Designing a minibinder against a Leptospira membrane protein

An arginine stands out on the target, a helical protein of transmembrane family 220 from Leptospira. It places a positive charge between a surface rich in leucine and phenylalanine and a polar patch rich in acidic side chains.

Target sequence: MSRNQLGPFLSDAFRVFTALTWIVFAALQYNDPDPQVWIPAYLSVTFLYCLEWFPRFREPGLRSLISGISKALAGGYFLWGIYTFLEDPRADFDSEIFRESLGLGLSSIWLLLLPLFQGRAAK

Starting binder, 67 residues: SLAGVVAEVAEPIAEALLRFAVETGHPIAYLFYAHHVIASRLAIAELDAGPKLTPEERKEKRERERQ

Backbone model:
């Protein structure tokens, strides 16, 4: 594989891996007391990462809208994660509160990263 | 255990991803590595979260942790 094709390949692979990862995160919430909150929260990340597999959603107007939604959602998840972490501010993976806040923080970060992987297909 | 299996599989994958990122120098390869490390650690911790609690017990535990 030539070096010129490495970036687009890694970008595509990263989007697939991210989408699958957040499906796993949602699946792990099956037995949570509030699955109606957490499953949709994590699957929203998967959904946004999957949208640009379809050429229609790579049009400049829709791409801009998806980016705006991703930023707004990232801000919301960030604040939600901060409030969650402050209930028991320990960086301890044995704490359910820490795992919840970390999940939200990762979701926020990856939603901010999404525009970097929207591809260069229409050059 | 499932958590143990995931941990055993995740470690060599992390080493391979880091080696690939160092060899290529590509920023996305480093993101791949960071993604795998953080996601696998979180998934392992969720799988390893002690005895499964009933929904009521888990709700009570979350309430105590919030207090």
């Amino acid at each position: 594989m030539s070096r010129n094709q490495l970036g687009p390949f890694l970008s595509d692979a990263f989007r697939v891996f991210t989408a699958l990862t957040w499906i796993v995160f949602a699946a792990l919430q099956y037995n949570d007391p509030d699955p109606q909150v957490w499953i949709p929260a994590y699957l929203s990340v998967t959904f946004l990462y999957c949208l640009e597999w379809f050429p229609r959603f790579r049009e400049p107007g829709l791409r801009s809208l998806i980016s705006g939604i991703s930023k707004a959602l990232a801000g919301g998840y960030f604040l939600w994660g901060i409030y969650t972490f402050l209930e028991d501010p320990r960086a301890d993976f044995d704490s359910e509160i820490f795992r919840e806040s970390l999940g939200l923080g990762l979701s926020s970060i990856w939603l901010l990263l999404l525009p970097l992987f929207q591809g260069r297909a229409a050059k | 255990s499932l958590a143990g299996v995931v941990a055993e599989v995740a470690e060599p994958i992390a080493e391979a991803l880091l080696r690939f990122a160092v060899e290529t120098g590509h920023p996305i390869a480093y993101l791949f590595y960071a993604h795998h490390v953080i996601a696998s650690r979180l998934a392992i911790a969720e799988l390893d979260a002690g005895p499964k609690l009933t929904p009521e017990e888990r709700k009570e535990k979350r309430e105590r942790e919030r207090q």

All structures and outcomes here were computed, and none was measured. Each design was compared with its parent, the best design up to that point.

At the start, binder helix 2 supplied most of the interface. Its Ile28, Leu31, Phe32 and His35 covered a largely nonpolar surface around target Phe14, and its Glu46 formed a salt bridge with that arginine, target Arg99.

Following R62T, in helix 3, the target was predicted to be bound about as well as by the parent. Arg62 had no steady partner, while the threonine met target Asp88. Binder Glu65 also came near that aspartate, and the like charges may have offset any gain. The parent was kept.

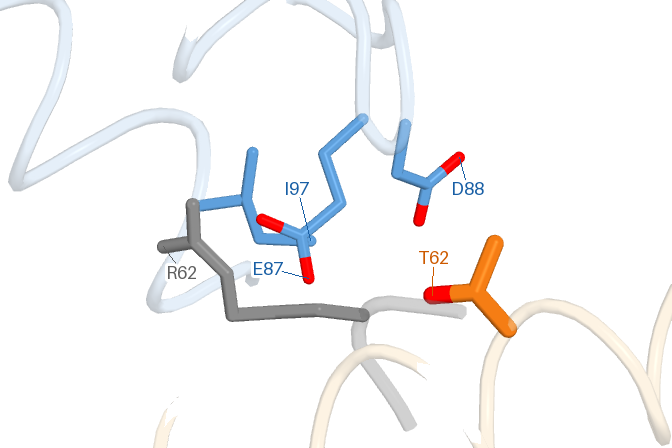
R62T beside target Glu87, Asp88 and Ile97, with the old side chain gray, the new one orange and target residues blue. The close-ups each come from a single predicted structure, whose polar contacts are dashed; the text follows the consensus of the predictions, so the two can differ.

The H26N variant was expected to bind less tightly than the parent. In the loop before helix 2, His26 had rested against target Leu6, Gly7 and Leu10. Asparagine reached only Leu10, and binder Ile28 lost target Ser11. The small amide probably covered this nonpolar patch less well than the ring.

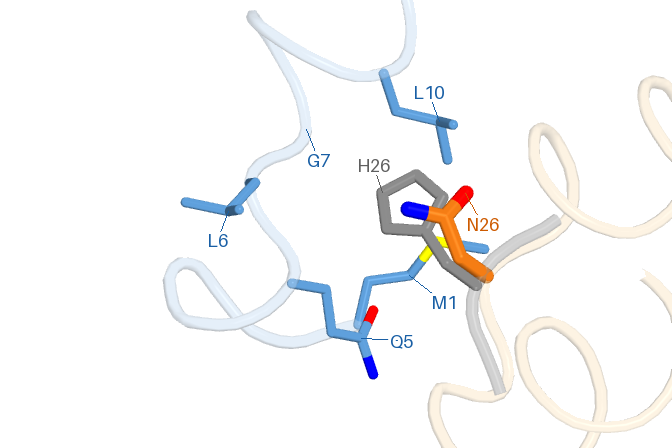
H26N with target Leu6, Gly7 and Leu10.

Relative to the parent, R66H seemed to leave modelled complex formation essentially unaffected. Neither side chain, in the binder's tail, held on to the target. Binder Arg58 gained a contact with target Glu96, without evident benefit, and the mutation was dropped.

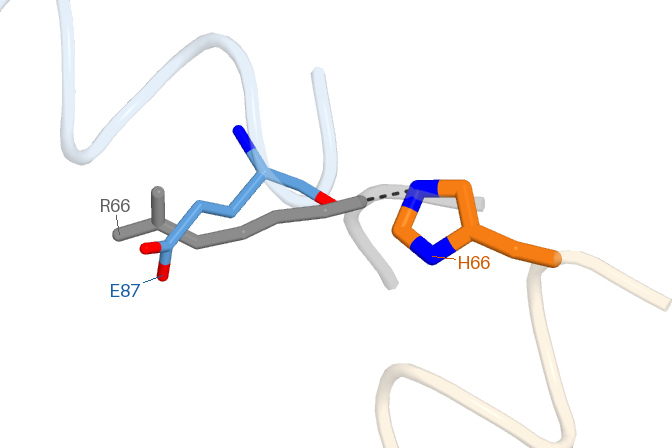
R66H near target Glu87.

T24F+R58K rendered the binder less sticky toward the target in the prediction. Thr24 of helix 1 had touched target Leu6, and Arg58 of helix 3 had grazed target Glu96. The variant could not be placed reliably, so its contacts offered no explanation, and neither mutation could be blamed alone.

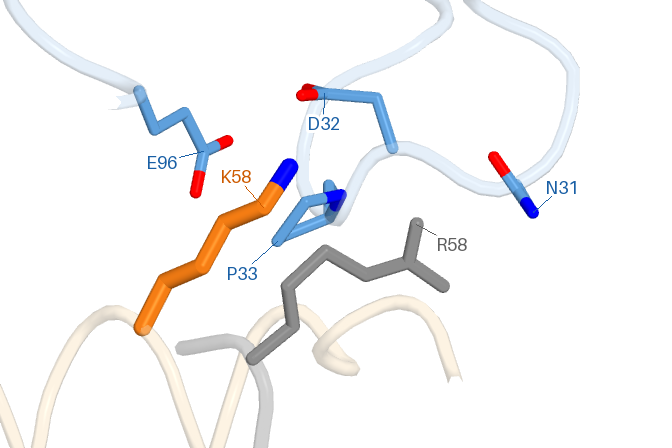
R58K with target Asn31, Asp32, Pro33 and Glu96.

After R66I, predicted binding stayed about level with the parent's. Isoleucine, like arginine, found no lasting partner, suggesting that the charge here mattered little in this parent, which was retained.

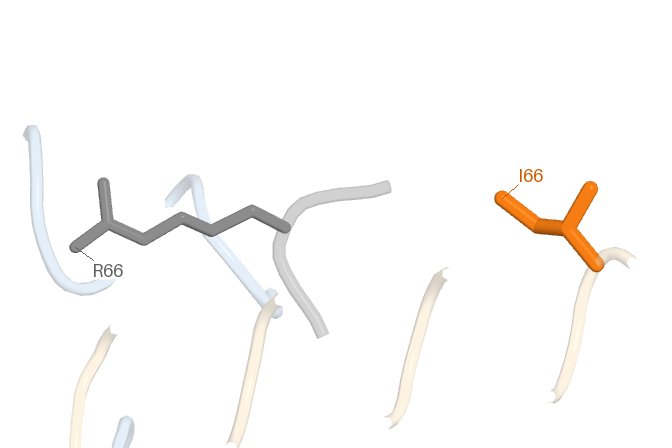
R66I, with no target residue close enough to draw.

The R41G variant was predicted to bind more tightly and became the parent. Arg41, in helix 2, had leaned on target Phe93, which glycine hardly reached. The gains lay elsewhere: binder His35 formed a hydrogen bond to target Trp110, and the backbone at binder Gly50 and Leu53 formed hydrogen bonds to target Asn31. Removing a long side chain may have let the binder settle more closely.

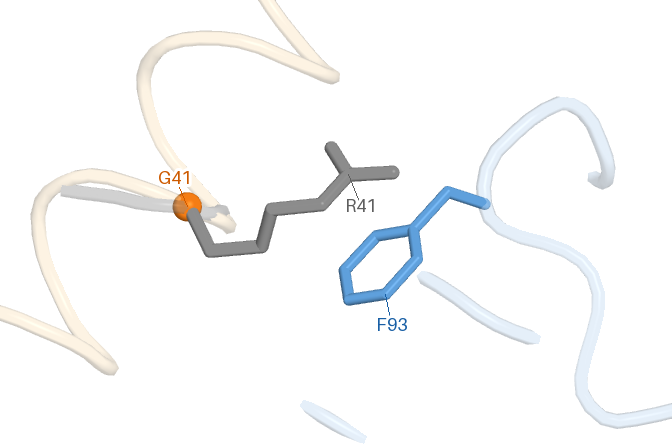
R41G beside target Phe93.

Against this new parent, H35F+E65K appeared to strongly disfavor the computed complex. His35 had sat among target aromatic rings while hydrogen bonding to Thr21 and Trp110. In helix 3, Glu65 had by now formed hydrogen bonds to target Ser95 and the backbone of Glu96 and Ile97. Phenylalanine lacks histidine's polar nitrogens and lysine cannot replace a carboxylate as an acceptor, so either mutation could have hurt. No dependable structure emerged.

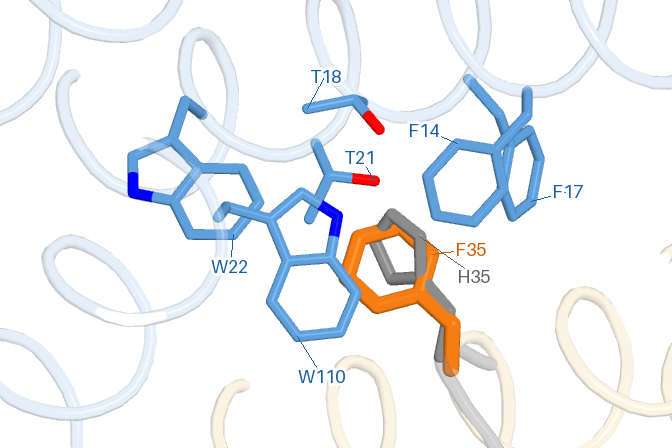
H35F among target Phe14, Phe17, Thr18, Thr21 and Trp110.

F32L left the modelled binder about as sticky as the parent and was set aside. Leucine kept helix 2 against target Ala13, Phe14 and Phe17, although binder His35 lost touch with Phe14. Position 32 apparently did not need an aromatic ring.

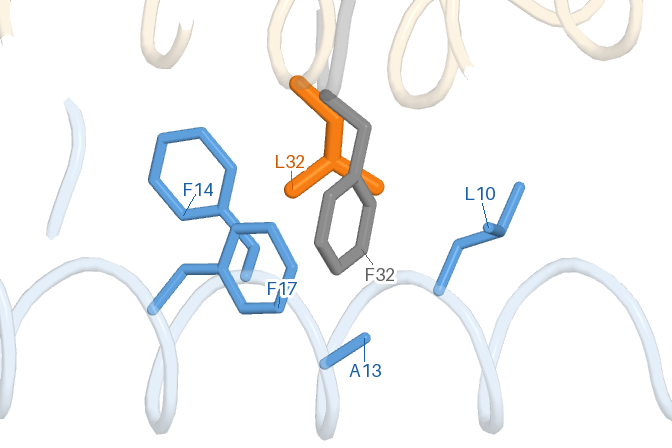
F32L with target Leu10, Ala13, Phe14 and Phe17.

Following E46R+L47F, the target was predicted to be bound far worse than by the parent. Both helix 2 residues had contacted target Leu28, and Glu46 had paired with target Arg99. Charge repulsion was a plausible cause, as was the bulkier ring, but the variant's position was too uncertain to tell.

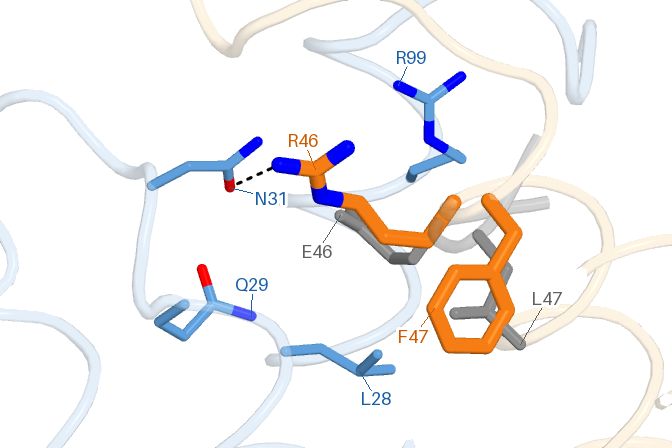
E46R+L47F with target Leu28, Gln29, Asn31 and Arg99.

The L47H+E65R variant was expected to bind much less tightly than the parent. It put a polar ring where Leu47 had met target Leu28, and removed the carboxylate that had held target Ser95 through Ile97. With no trustworthy model of the complex, either loss remained a possible cause.

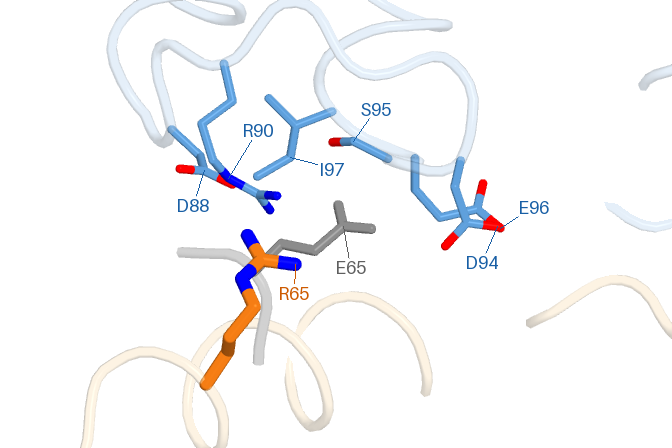
E65R near target Asp88, Ser95, Glu96 and Ile97.

Relative to the parent, P55R sharply disfavored predicted complex formation. Pro55, at the start of helix 3, had lain against target Asn31. Arginine instead reached target Tyr83, hydrogen bonded to Thr84 and formed a salt bridge with Glu87. The backbone bonds to target Asn31 vanished, so these new contacts probably came at the cost of a better arrangement.

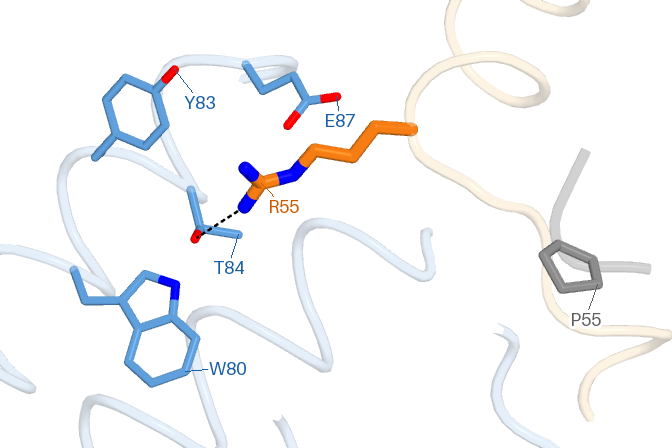
P55R with target Trp80, Tyr83, Thr84 and Glu87.

R66Y made the binder far less sticky in the calculation. In this parent, Arg66 touched target Ile97, whereas tyrosine made no stable contact. Binder Gly50, Leu53 and Pro55 all lost target Asn31, and binder Lys52 moved against target Gln29, Asn31 and Asp32. The once tolerant tail may have become sensitive after R41G, though tyrosine itself could have been the problem.

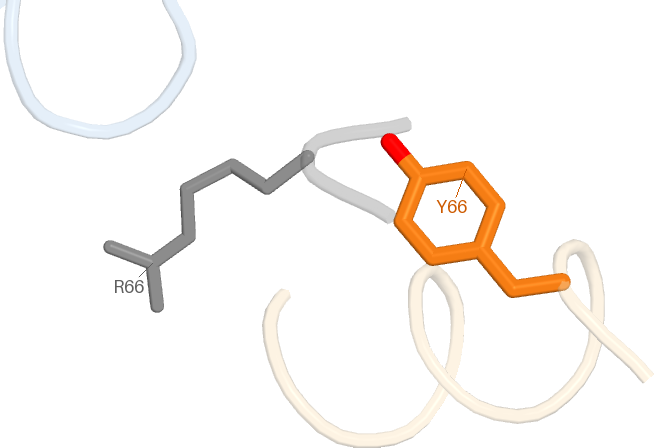
R66Y, with no target residue within drawing distance.

Following V5E, the target was predicted to be bound better, and the mutation joined R41G in the parent. Neither valine nor glutamate at this helix 1 position steadily touched the target, so the contacts did not explain the gain.

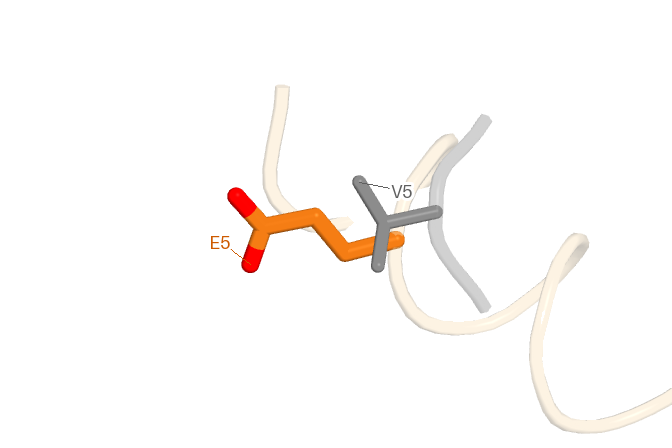
V5E, with no target residue near enough to show.

The T54S variant was computed to bind far less tightly than the parent. Thr54, in the loop before helix 3, had only brushed target Asn31, while serine met target Pro33. The backbone bonds to Asn31 disappeared, and binder Leu42 lost target Leu102. Threonine's branched side chain may have helped hold the loop's shape.

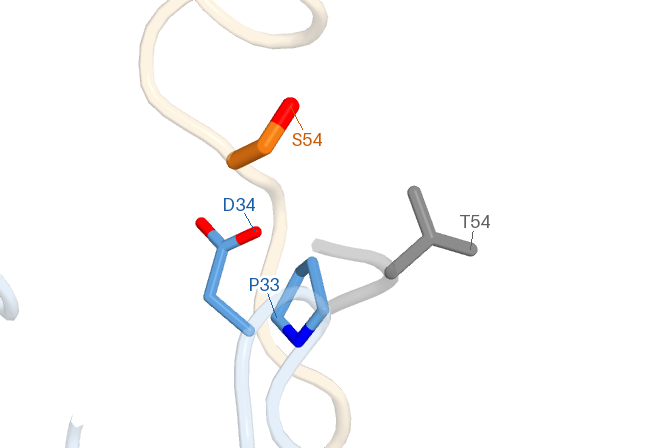
T54S beside target Pro33 and Asp34.

Compared with the parent, R62N seemed to weigh heavily against the modelled complex. Arg62, unengaged at the start, now formed salt bridges with target Glu87 and Glu100. The short, neutral asparagine touched only target Asp88, and the backbone bonds to target Asn31 were lost again. The different parent probably explained why threonine had been tolerated here earlier.

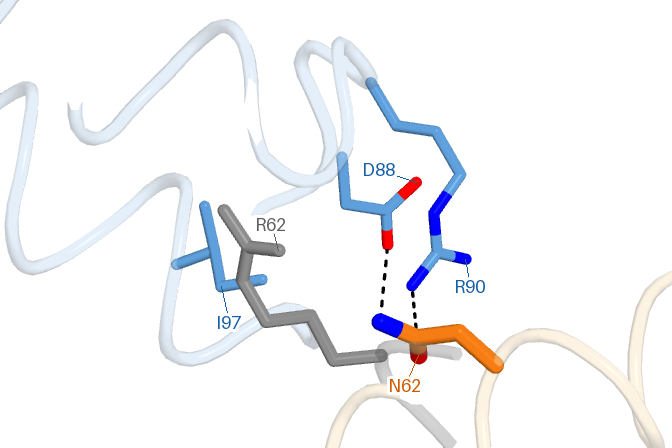
R62N with target Asp88, Arg90 and Ile97.

F32L+I38A rendered the binder stickier in the prediction, and both mutations were carried forward. In helix 2, Leu32 kept target Ala13, Phe14 and Phe17, and Ala38 still touched target Leu106. Binder Lys61 gained contact with target Asp94, while binder His35 lost target Phe14. F32L alone had been neutral in an earlier parent, which hinted at a benefit from less bulk at position 38, but I38A was never tested alone.

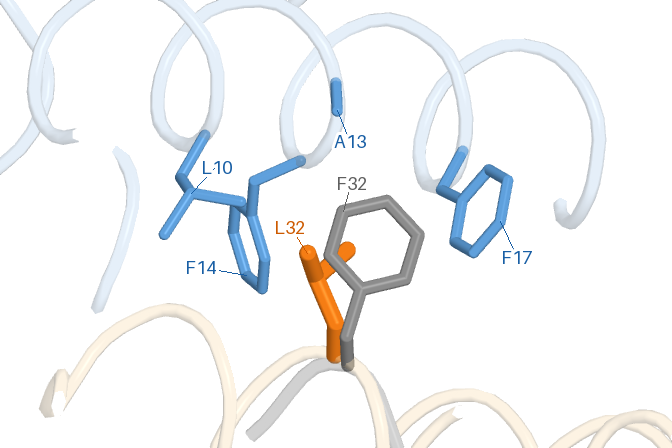
F32L against target Leu10, Ala13, Phe14 and Phe17.

After E46R+K61R, predicted binding was far worse than the parent's. Arg46 stayed by target Leu28 and hydrogen bonded to Asn31, but the salt bridge to Arg99 was gone. In helix 3, Lys61 had paired with target Asp94, whereas Arg61 lay near the like charge of target Arg90. The binder shifted and lost its backbone bonds to Asn31. Both designs containing E46R fared badly, which cast suspicion on the charge reversal without isolating it.

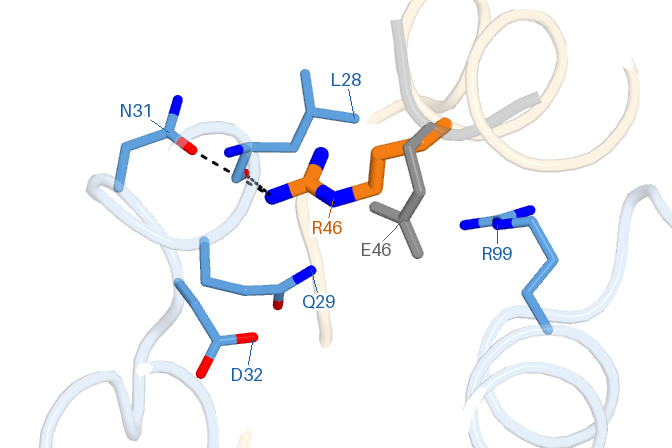
E46R with target Leu28, Asn31, Asp32 and Arg99.

The best design overall was V5E+F32L+I38A+R41G, predicted to bind far better than the starting binder, with a confidently modelled interface.

Final sequence: SLAGEVAEVAEPIAEALLRFAVETGHPIAYLLYAHHVAASGLAIAELDAGPKLTPEERKEKRERERQ

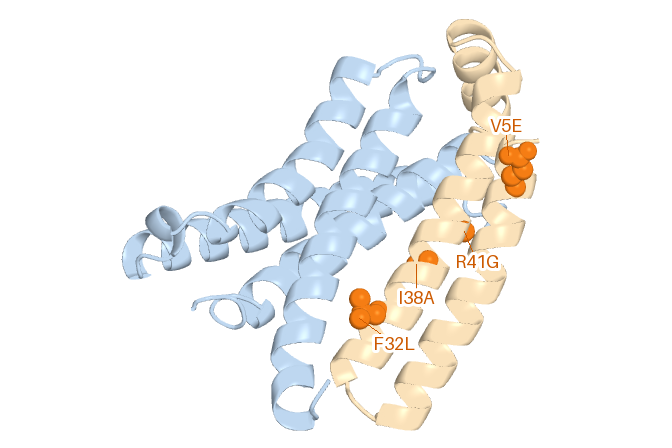
The whole final complex, with the target pale blue, the binder pale orange and the side chains changed by V5E+F32L+I38A+R41G as orange spheres.

The predictions favored a binder that laid nonpolar side chains at positions 28, 31, 32, 42 and 47 along the target's helices, with leucine or phenylalanine serving at 32. Binder His26 covered the patch around target Leu6, and binder His35 supplied hydrogen bonds among the target's aromatic rings. The best design had small residues at 38 and 41. Its charges were also matched to the target's: binder Glu46 to Arg99, binder Arg58 to Glu96, binder Lys61 to Asp94, and binder Arg62 to Glu87 and Glu100, with binder Glu65 accepting hydrogen bonds around target Ser95.

The predictions disfavored shortening binder Arg62 once it was engaged, and also designs that reversed the charge at 46 or 65, though these reversals always came with a second mutation. The recurring warning sign was loss of the hydrogen bonds from the backbone of binder Gly50 and Leu53 to target Asn31. Keeping Thr54, Pro55 and Arg66 was favored over the replacements that disturbed this arrangement, even when new contacts formed elsewhere.